Client: How does a binder cover a surface where oily side chains lie among lysines, arginines and other polar groups? That is the problem at this site on a bacterial type II toxin-antitoxin mRNA interferase toxin of the RelE/StbE family.

The target sequence is: MKKTIRIIPHKNFTKQLSKQSPKVRTKAQERLHIFMQDPFNRTLNNHALTGKWDGHRSINISGDIRAIYKHSDNNIAIFIAIGSHSSLYR

The starting minibinder, 92 residues long, is: NEPLLKTVKDAYDFLADAVSKGKPVSDDDEDAVLGALYRVLFKLLFQVLDNDKFREQAEDLMIELHKASKKSHKAIVKVMKKMYDFIEEISQ

The predicted pose of the binder on its target:
């Protein structure tokens, strides 16, 4: 059977998450829960990135807030960064 | 945090028993145990985001669990002990 997706946060991700408002943190928890059940759920807008974040993927959290991750294994996602589009591509 | 402690204890009792008795663990049972443990750590991470020490401990435990999952069931059992102690520490 298909293994569930497991999340490992990079220290940069958790640091950035700790700087987000309580509303964004709640949304992030909800979105990451959805991600673990189905990483390609339509609400996540999961897509591959290029350029600076080549080899990484993005999911939507709330408004313009995105979370960036990469695969480590079949069922492991390493979350690297979270923030607004402008902060992530600066 | 009583439900999280119960989850870790139930997983520990199952896997430690299998290790001590040399019982095989199916792939499905192993996935269920690891999935539950990752979900516990995920919830704990969000509880401790504003405490730098505890945030780092939660991060480290997730890495330890990943490494243990590639080593042995005995290694996973050791991580579960650390998880239990961590939950008690942050609940004080």
């Amino acid at each position: 059977m298909k293994k569930t997706i497991r999340i490992i946060p990079h220290k940069n991700f958790t640091k950035q998450l700790s700087k987000q408002s309580p509303k964004v943190r709640t949304k992030a928890q909800e979105r990451l829960h959805i991600f673990m059940q189905d990483p390609f759920n339509r609400t996540l807008n999961n897509h591959a990135l290029t350029g600076k974040w080549d080899g990484h993927r993005s999911i939507n959290i709330s408004g313009d807030i995105r979370a960036i991750y990469k695969h480590s294994d079949n069922n492991i996602a390493i979350f690297i960064a979270i923030g607004s589009h402008s902060s992530l591509y600066r | 945090n009583e439900p999280l402690l119960k989850t870790v204890k139930d997983a520990y009792d199952f896997l430690a028993d299998a290790v001590s008795k040399g019982k095989p663990v199916s792939d499905d049972d192993e996935d269920a145990v690891l999935g539950a443990l990752y979900r516990v750590l995920f919830k704990l991470l969000f509880q401790v985001l504003d405490n730098d020490k505890f945030r780092e401990q939660a991060e480290d435990l997730m890495i330890e669990l990943h490494k243990a999952s590639k080593k042995s069931h005995k290694a996973i059992v050791k991580v579960m002990k650390k998880m239990y102690d961590f939950i008690e520490e942050i609940s004080q």

Consultant: The binder uses its second and third helices and the loop between them. Its Phe42, Phe46 and Leu49 lie against the target's helices, while Leu34, Tyr38, Met62 and His66 cover the target strand running from Arg6 to Pro9. The structures are computed, so every effect on binding is a prediction rather than a measurement. Each variant is compared with the template, meaning the best design so far.

Client: What does p.Arg55Val do in the binder's third helix?

Consultant: Predicted affinity rises, and this variant becomes the template. Both side chains rest against target Thr14. Elsewhere, binder Glu59 gains a salt bridge to target Lys11, and binder Leu45 loses contact with target Thr14. Removing a nearby positive charge may free the glutamate to pair across the interface.

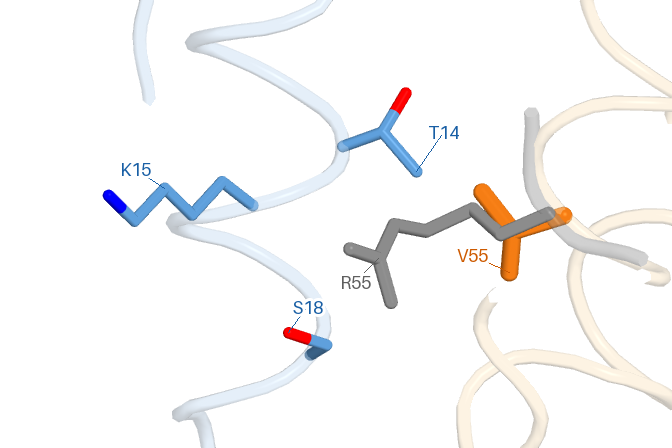
The p.Arg55Val site, with the old side chain gray, the new one orange and target Thr14, Lys15 and Ser18 blue. These views use one predicted model apiece and draw its polar contacts as dashes; the discussion ignores those that don't recur across predictions.

Client: What about p.Phe42Tyr in the second helix, together with p.Asp50Asn in the loop?

Consultant: The pair lowers predicted affinity, so the template stands. In the template, Phe42 touches target Leu32. Tyrosine keeps that contact, reaches target Gln29 and Met36, and adds hydrogen bonding to the target backbone. Asn50, however, gives up the aspartate's salt bridge to target Arg25. The cost could come from the lost charge pair or from burying a hydroxyl.

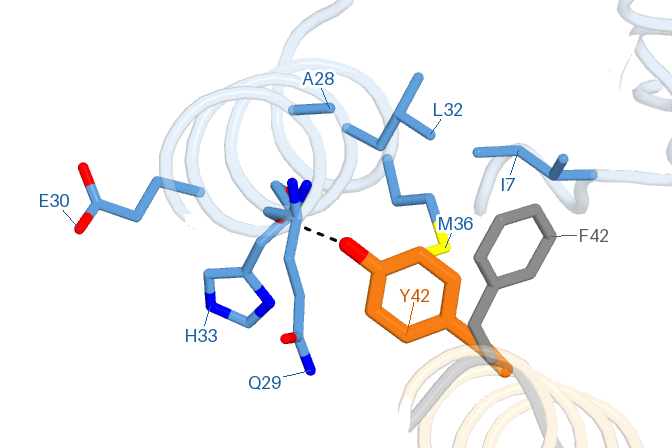
The p.Phe42Tyr substitution beside target Gln29, Leu32, His33 and Met36.

Client: How does p.Phe46His fare, further along the second helix?

Consultant: Predicted affinity falls, and Phe46 stays. Its ring nestles among target Leu17, Arg25, Ala28, Gln29 and Leu32, of which histidine reaches only Leu17 and Gln29. A smaller, more polar ring probably fills this largely hydrocarbon-lined pocket less well.

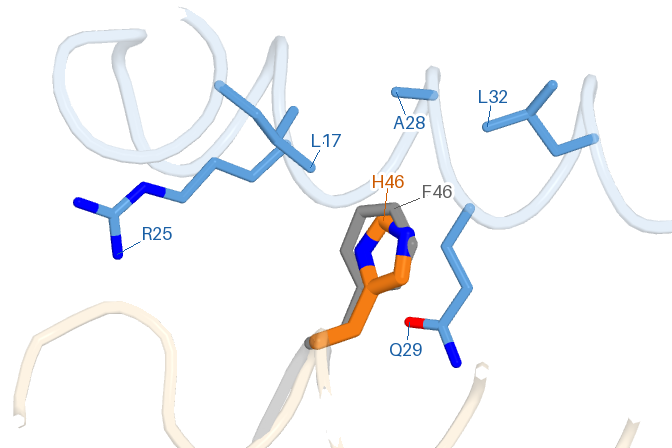
Target Leu17, Arg25, Ala28, Gln29 and Leu32 around p.Phe46His.

Client: And p.Glu59Tyr, in the third helix?

Consultant: It brings a steep fall in predicted affinity and is set aside. Glutamate forms a salt bridge with target Lys11 and a hydrogen bond with target Thr14, whereas tyrosine simply leans on the lysine. Binder Val55 also loses target Thr14, though binder Tyr38 gains target Ile8. Aromatic packing seems a poor replacement for those matched polar interactions.

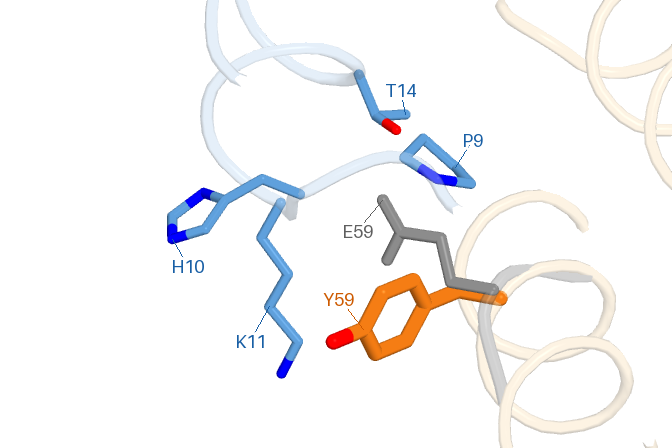
A view of p.Glu59Tyr with target Pro9, His10, Lys11 and Thr14.

Client: Back in the second helix, what follows from p.Phe42Ile?

Consultant: Predicted affinity rises, so Ile42 enters the template. Contact shifts from target Leu32 to target Ile7 and Met36. The branched hydrocarbon may fit better into this nonpolar space between the target's strand and helix.

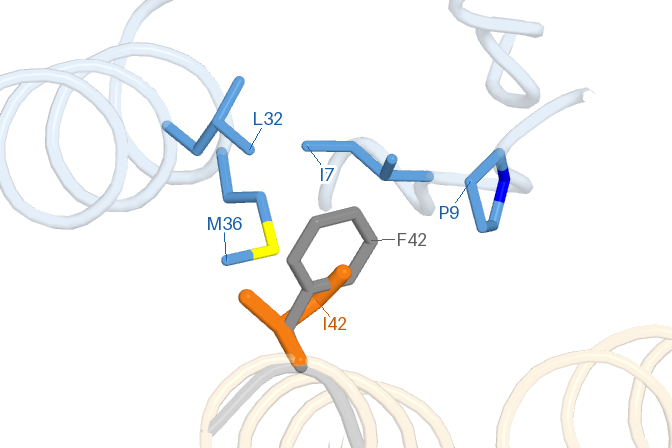
The p.Phe42Ile substitution among target Ile7, Pro9, Leu32 and Met36.

Client: What happens next door with p.Lys43Asp?

Consultant: This raises predicted affinity and is carried forward. Lysine only grazes target Gln29, while aspartate forms hydrogen bonds with target Gln29 and His33, although binder Ile42 loses target Met36. A short hydrogen-bonding side chain appears to suit these polar partners, and shedding a positive charge near a basic target may also help.

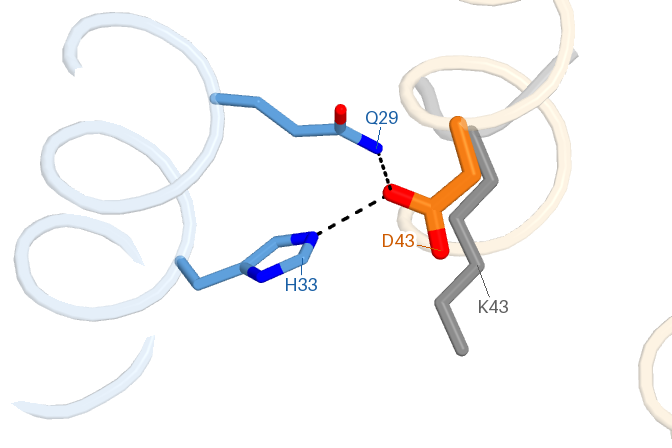
Target Gln29 and His33 beside p.Lys43Asp.

Client: Does p.Asp27Val, near the start of the second helix, make a difference?

Consultant: Predicted affinity is about the same, and the template keeps Asp27. The aspartate touches target Met1, while valine finds no lasting partner. That contact with the tip of the target chain appears to be worth little.

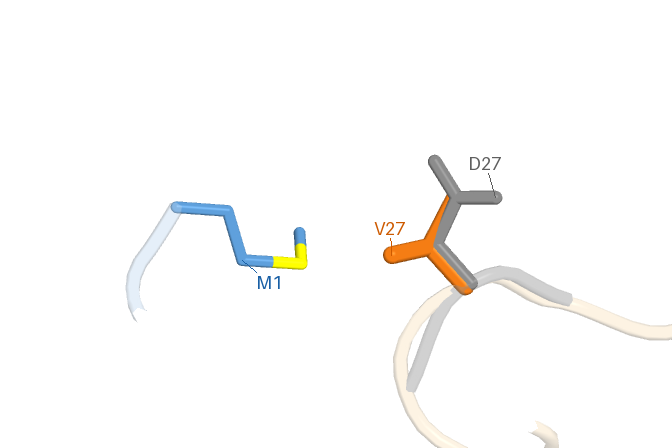
The p.Asp27Val site with target Met1.

Client: Suppose p.Asp28Tyr and p.Arg39Asn come together in that helix?

Consultant: There is little change in predicted affinity, so neither is kept. Tyr28 settles against target Met1, which the aspartate hardly reaches. Asn39 retains the arginine's contact with target His33 but loses target Met36. Meanwhile, binder Asp31 picks up target Met1, and binder Ile42 regains target Met36. The effects may cancel, or each may be small.

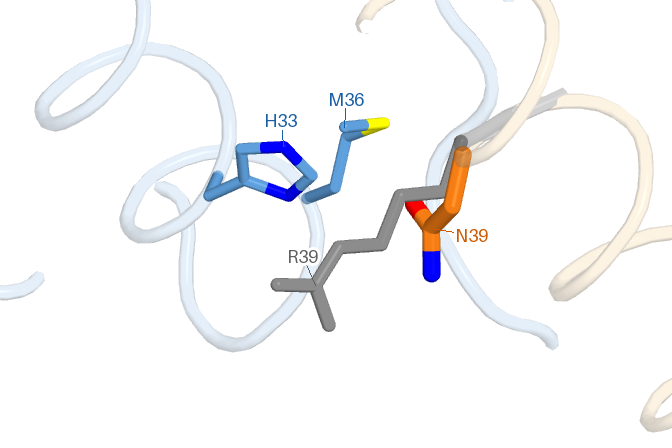
A view of p.Arg39Asn with target His33 and Met36.

Client: What of p.Asp31Asn with p.Ile42Thr, also in the second helix?

Consultant: Predicted affinity holds roughly steady, leaving the template as it is. Asn31 still touches target Lys3 but lacks the aspartate's hydrogen bonds to target Thr4 and its salt bridge to target Arg6. Thr42, branched like isoleucine, contacts target Met36 in place of Ile7. The contacts do not explain why those polar losses cost so little.

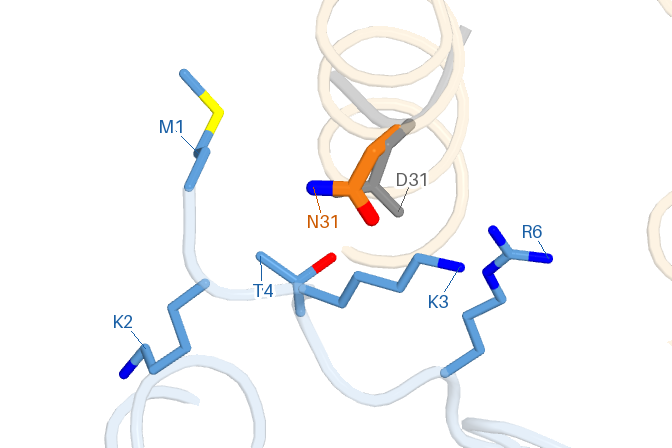
The p.Asp31Asn substitution near target Lys3, Thr4 and Arg6.

Client: How does the loop respond to p.Leu49Asp?

Consultant: Predicted affinity falls sharply, and Leu49 remains. Leucine lies against target Leu17 and Arg25. Aspartate abandons Leu17 and forms a salt bridge with Arg25, while binder Asp50 loses its own bridge to that arginine. Binder Arg39 also loses target Met36. The variant seems to surrender hydrophobic cover merely to exchange one salt bridge for another, with two negative charges now side by side.

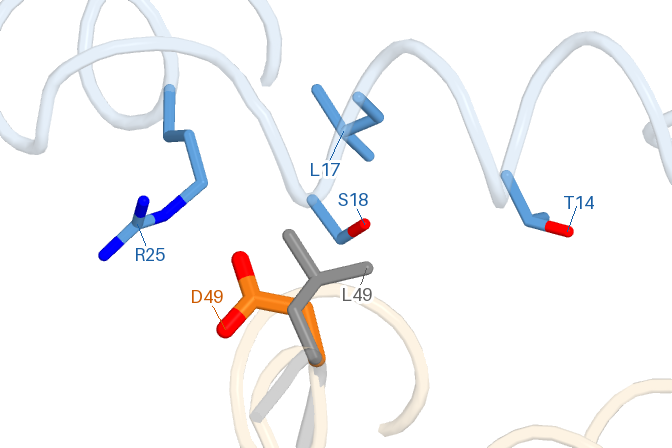
Target Leu17, Ser18 and Arg25 around p.Leu49Asp.

Client: And p.Asp31Glu in the second helix, plus p.Lys71Ile in the third?

Consultant: Together they leave predicted affinity about level, and neither is adopted. The longer Glu31 keeps contact with target Lys3 and the bridge to target Arg6, but loses the hydrogen bonds to target Thr4. Binder position 71 has no stable contact with the target as either lysine or isoleucine.

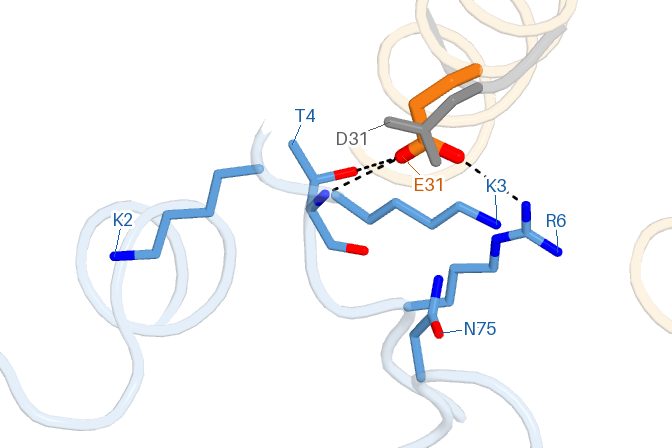
The p.Asp31Glu site with target Lys3, Thr4 and Arg6.

Client: What is the result of p.Phe46Tyr in the second helix?

Consultant: A large fall in predicted affinity, so the template retains phenylalanine. Tyrosine touches the same target residues, Leu17, Arg25, Ala28, Gln29 and Leu32, and even adds a hydrogen bond to the Gln29 backbone. The contacts alone do not account for the fall. Possibly the hydroxyl crowds the pocket, or stripping away its water costs more than the new bond repays.

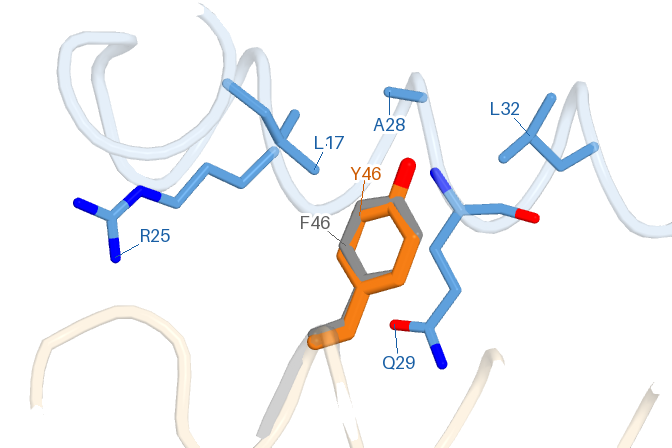
A view of p.Phe46Tyr among target Leu17, Arg25, Ala28, Gln29 and Leu32.

Client: Where does p.Asp43Asn, a turn earlier, leave things?

Consultant: Predicted affinity hardly moves, and Asp43 stays. Asparagine preserves the hydrogen bonds to target Gln29 and His33, and binder Ile42 recovers target Met36. This suggests that the position needs no negative charge as long as it offers a short polar side chain.

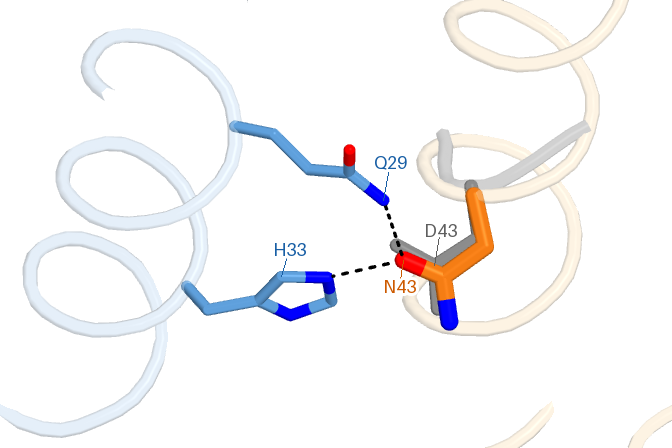
The p.Asp43Asn substitution beside target Gln29 and His33.

Client: What about p.Asp27Met, early in the same helix?

Consultant: Predicted affinity is essentially unchanged, as is the template. Like valine, methionine loses the aspartate's contact with target Met1 and makes no steady replacement. Neither hydrophobic side chain seems to find anything to hold here.

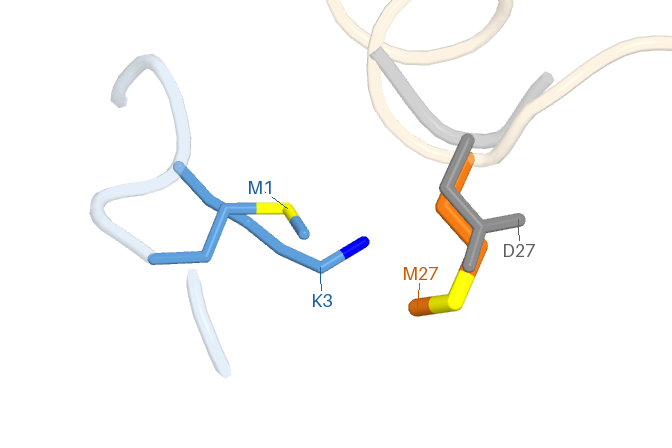
Target Met1 and Lys3 near p.Asp27Met.

Client: How do p.Leu34Phe in the second helix and p.Met62Phe in the third perform together?

Consultant: Predicted affinity rises, and both join the template. Phe34 lies against target Arg6 as leucine does, while Phe62 keeps the methionine's contact with target Pro9 and extends to Ile7. Binder Leu49 gains a backbone hydrogen bond with target Ser18, and binder Asp31 loses its bridge to target Arg6. Broader rings may cover the strand more fully, but neither substitution can be credited alone.

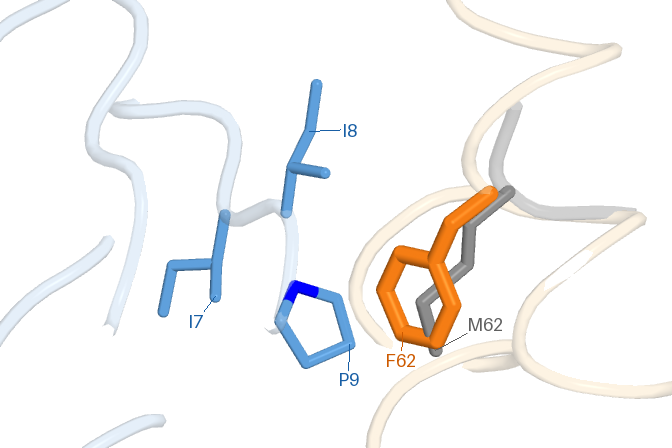
The p.Met62Phe site with target Ile7, Ile8 and Pro9.

Client: What does p.Asp31Pro do in the second helix?

Consultant: With proline, predicted affinity falls, so Asp31 is retained. Contact with target Lys3 survives and binder Ile42 gains target Leu32, but the hydrogen bonds to target Thr4 disappear. Since earlier variants lose those bonds without a clear penalty, proline's tendency to disturb a helix is the likelier cause.

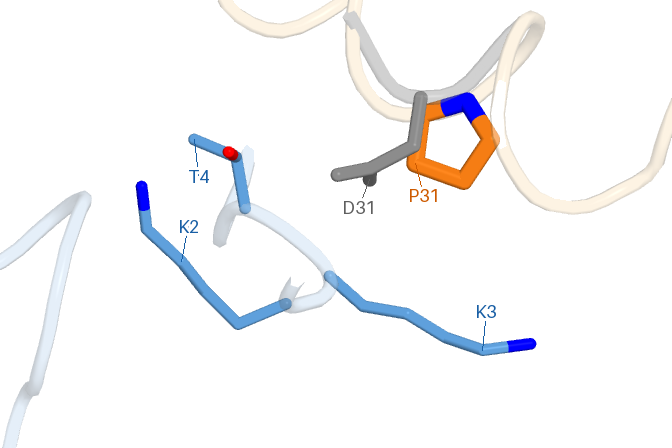
A view of p.Asp31Pro with target Lys2, Lys3 and Thr4.

Client: And p.Asp31Asn by itself, on this template?

Consultant: Predicted affinity stays about where it is, and the substitution is not kept. Asparagine holds on to target Lys3 and the hydrogen bond to the target's Thr4 backbone, losing the one to its side chain. Negative charge appears dispensable here.

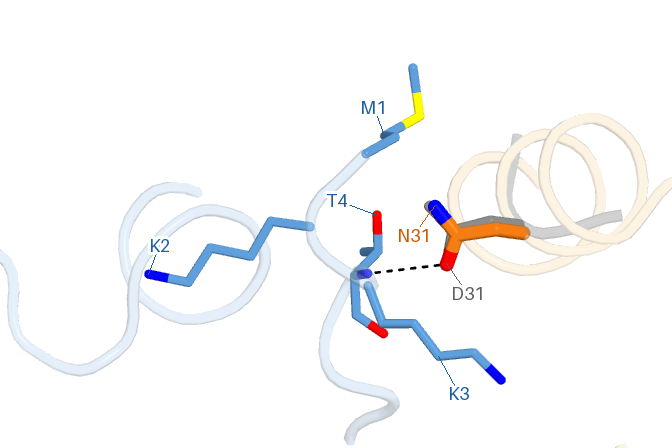
Target Met1, Lys2, Lys3 and Thr4 around p.Asp31Asn.

Client: What comes of p.Asp28Phe in the second helix with p.Leu49Tyr in the loop?

Consultant: No clear shift in predicted affinity, so the template stands. Phe28 makes fuller contact with target Met1 than aspartate does. Tyr49 gives up target Leu17 and the backbone bond with target Ser18, but rests against Ser18 and Arg25 and hydrogen-bonds to that arginine. Binder Asp50 loses its salt bridge, and binder Ile42 gains target Leu32. Unlike aspartate at position 49, tyrosine may supply enough packing to compensate, though the paired substitution leaves this uncertain.

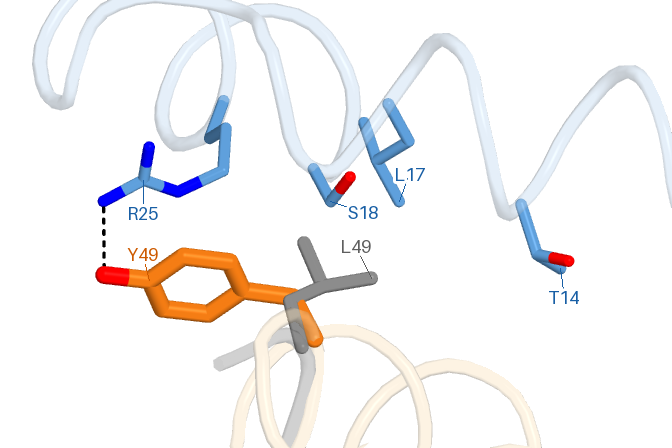
The p.Leu49Tyr substitution near target Leu17, Ser18 and Arg25.

Client: Which design is best overall?

Consultant: The one carrying p.Leu34Phe, p.Phe42Ile, p.Lys43Asp, p.Arg55Val and p.Met62Phe. Its predicted affinity is far above that of the starting design, and its interface is modeled with confidence.

Its sequence is: NEPLLKTVKDAYDFLADAVSKGKPVSDDDEDAVFGALYRVLIDLLFQVLDNDKFVEQAEDLFIELHKASKKSHKAIVKVMKKMYDFIEEISQ

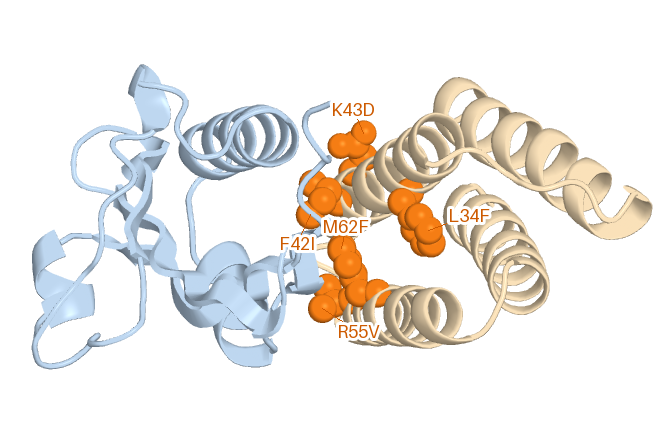
The whole final complex, with the target pale blue, the binder pale orange and the side chains that differ from the start as orange spheres.

Client: So what does this target want from a binder?

Consultant: The predictions favor a closely fitted hydrophobic center. On the binder, that means phenylalanine at 46 in the pocket between target Leu17 and Leu32, a bulky uncharged residue such as leucine at 49, and a compact branched one such as isoleucine at 42. Phenylalanines at 34 and 62 are favored as a pair along the target strand.

Around that center, they favor binder Glu59 facing target Lys11 and Thr14, valine over arginine at nearby 55, and aspartate or asparagine at 43 facing target Gln29 and His33. Binder positions 27, 28 and 71 appear tolerant of the substitutions tried, as does 31 apart from proline.

The predictions argue against that proline, a polar ring at 46, aspartate at 49, tyrosine at 59, and Tyr42 combined with Asn50. They favor adding polar interactions where the target offers polar side chains and the binder's hydrophobic cover can stay largely intact.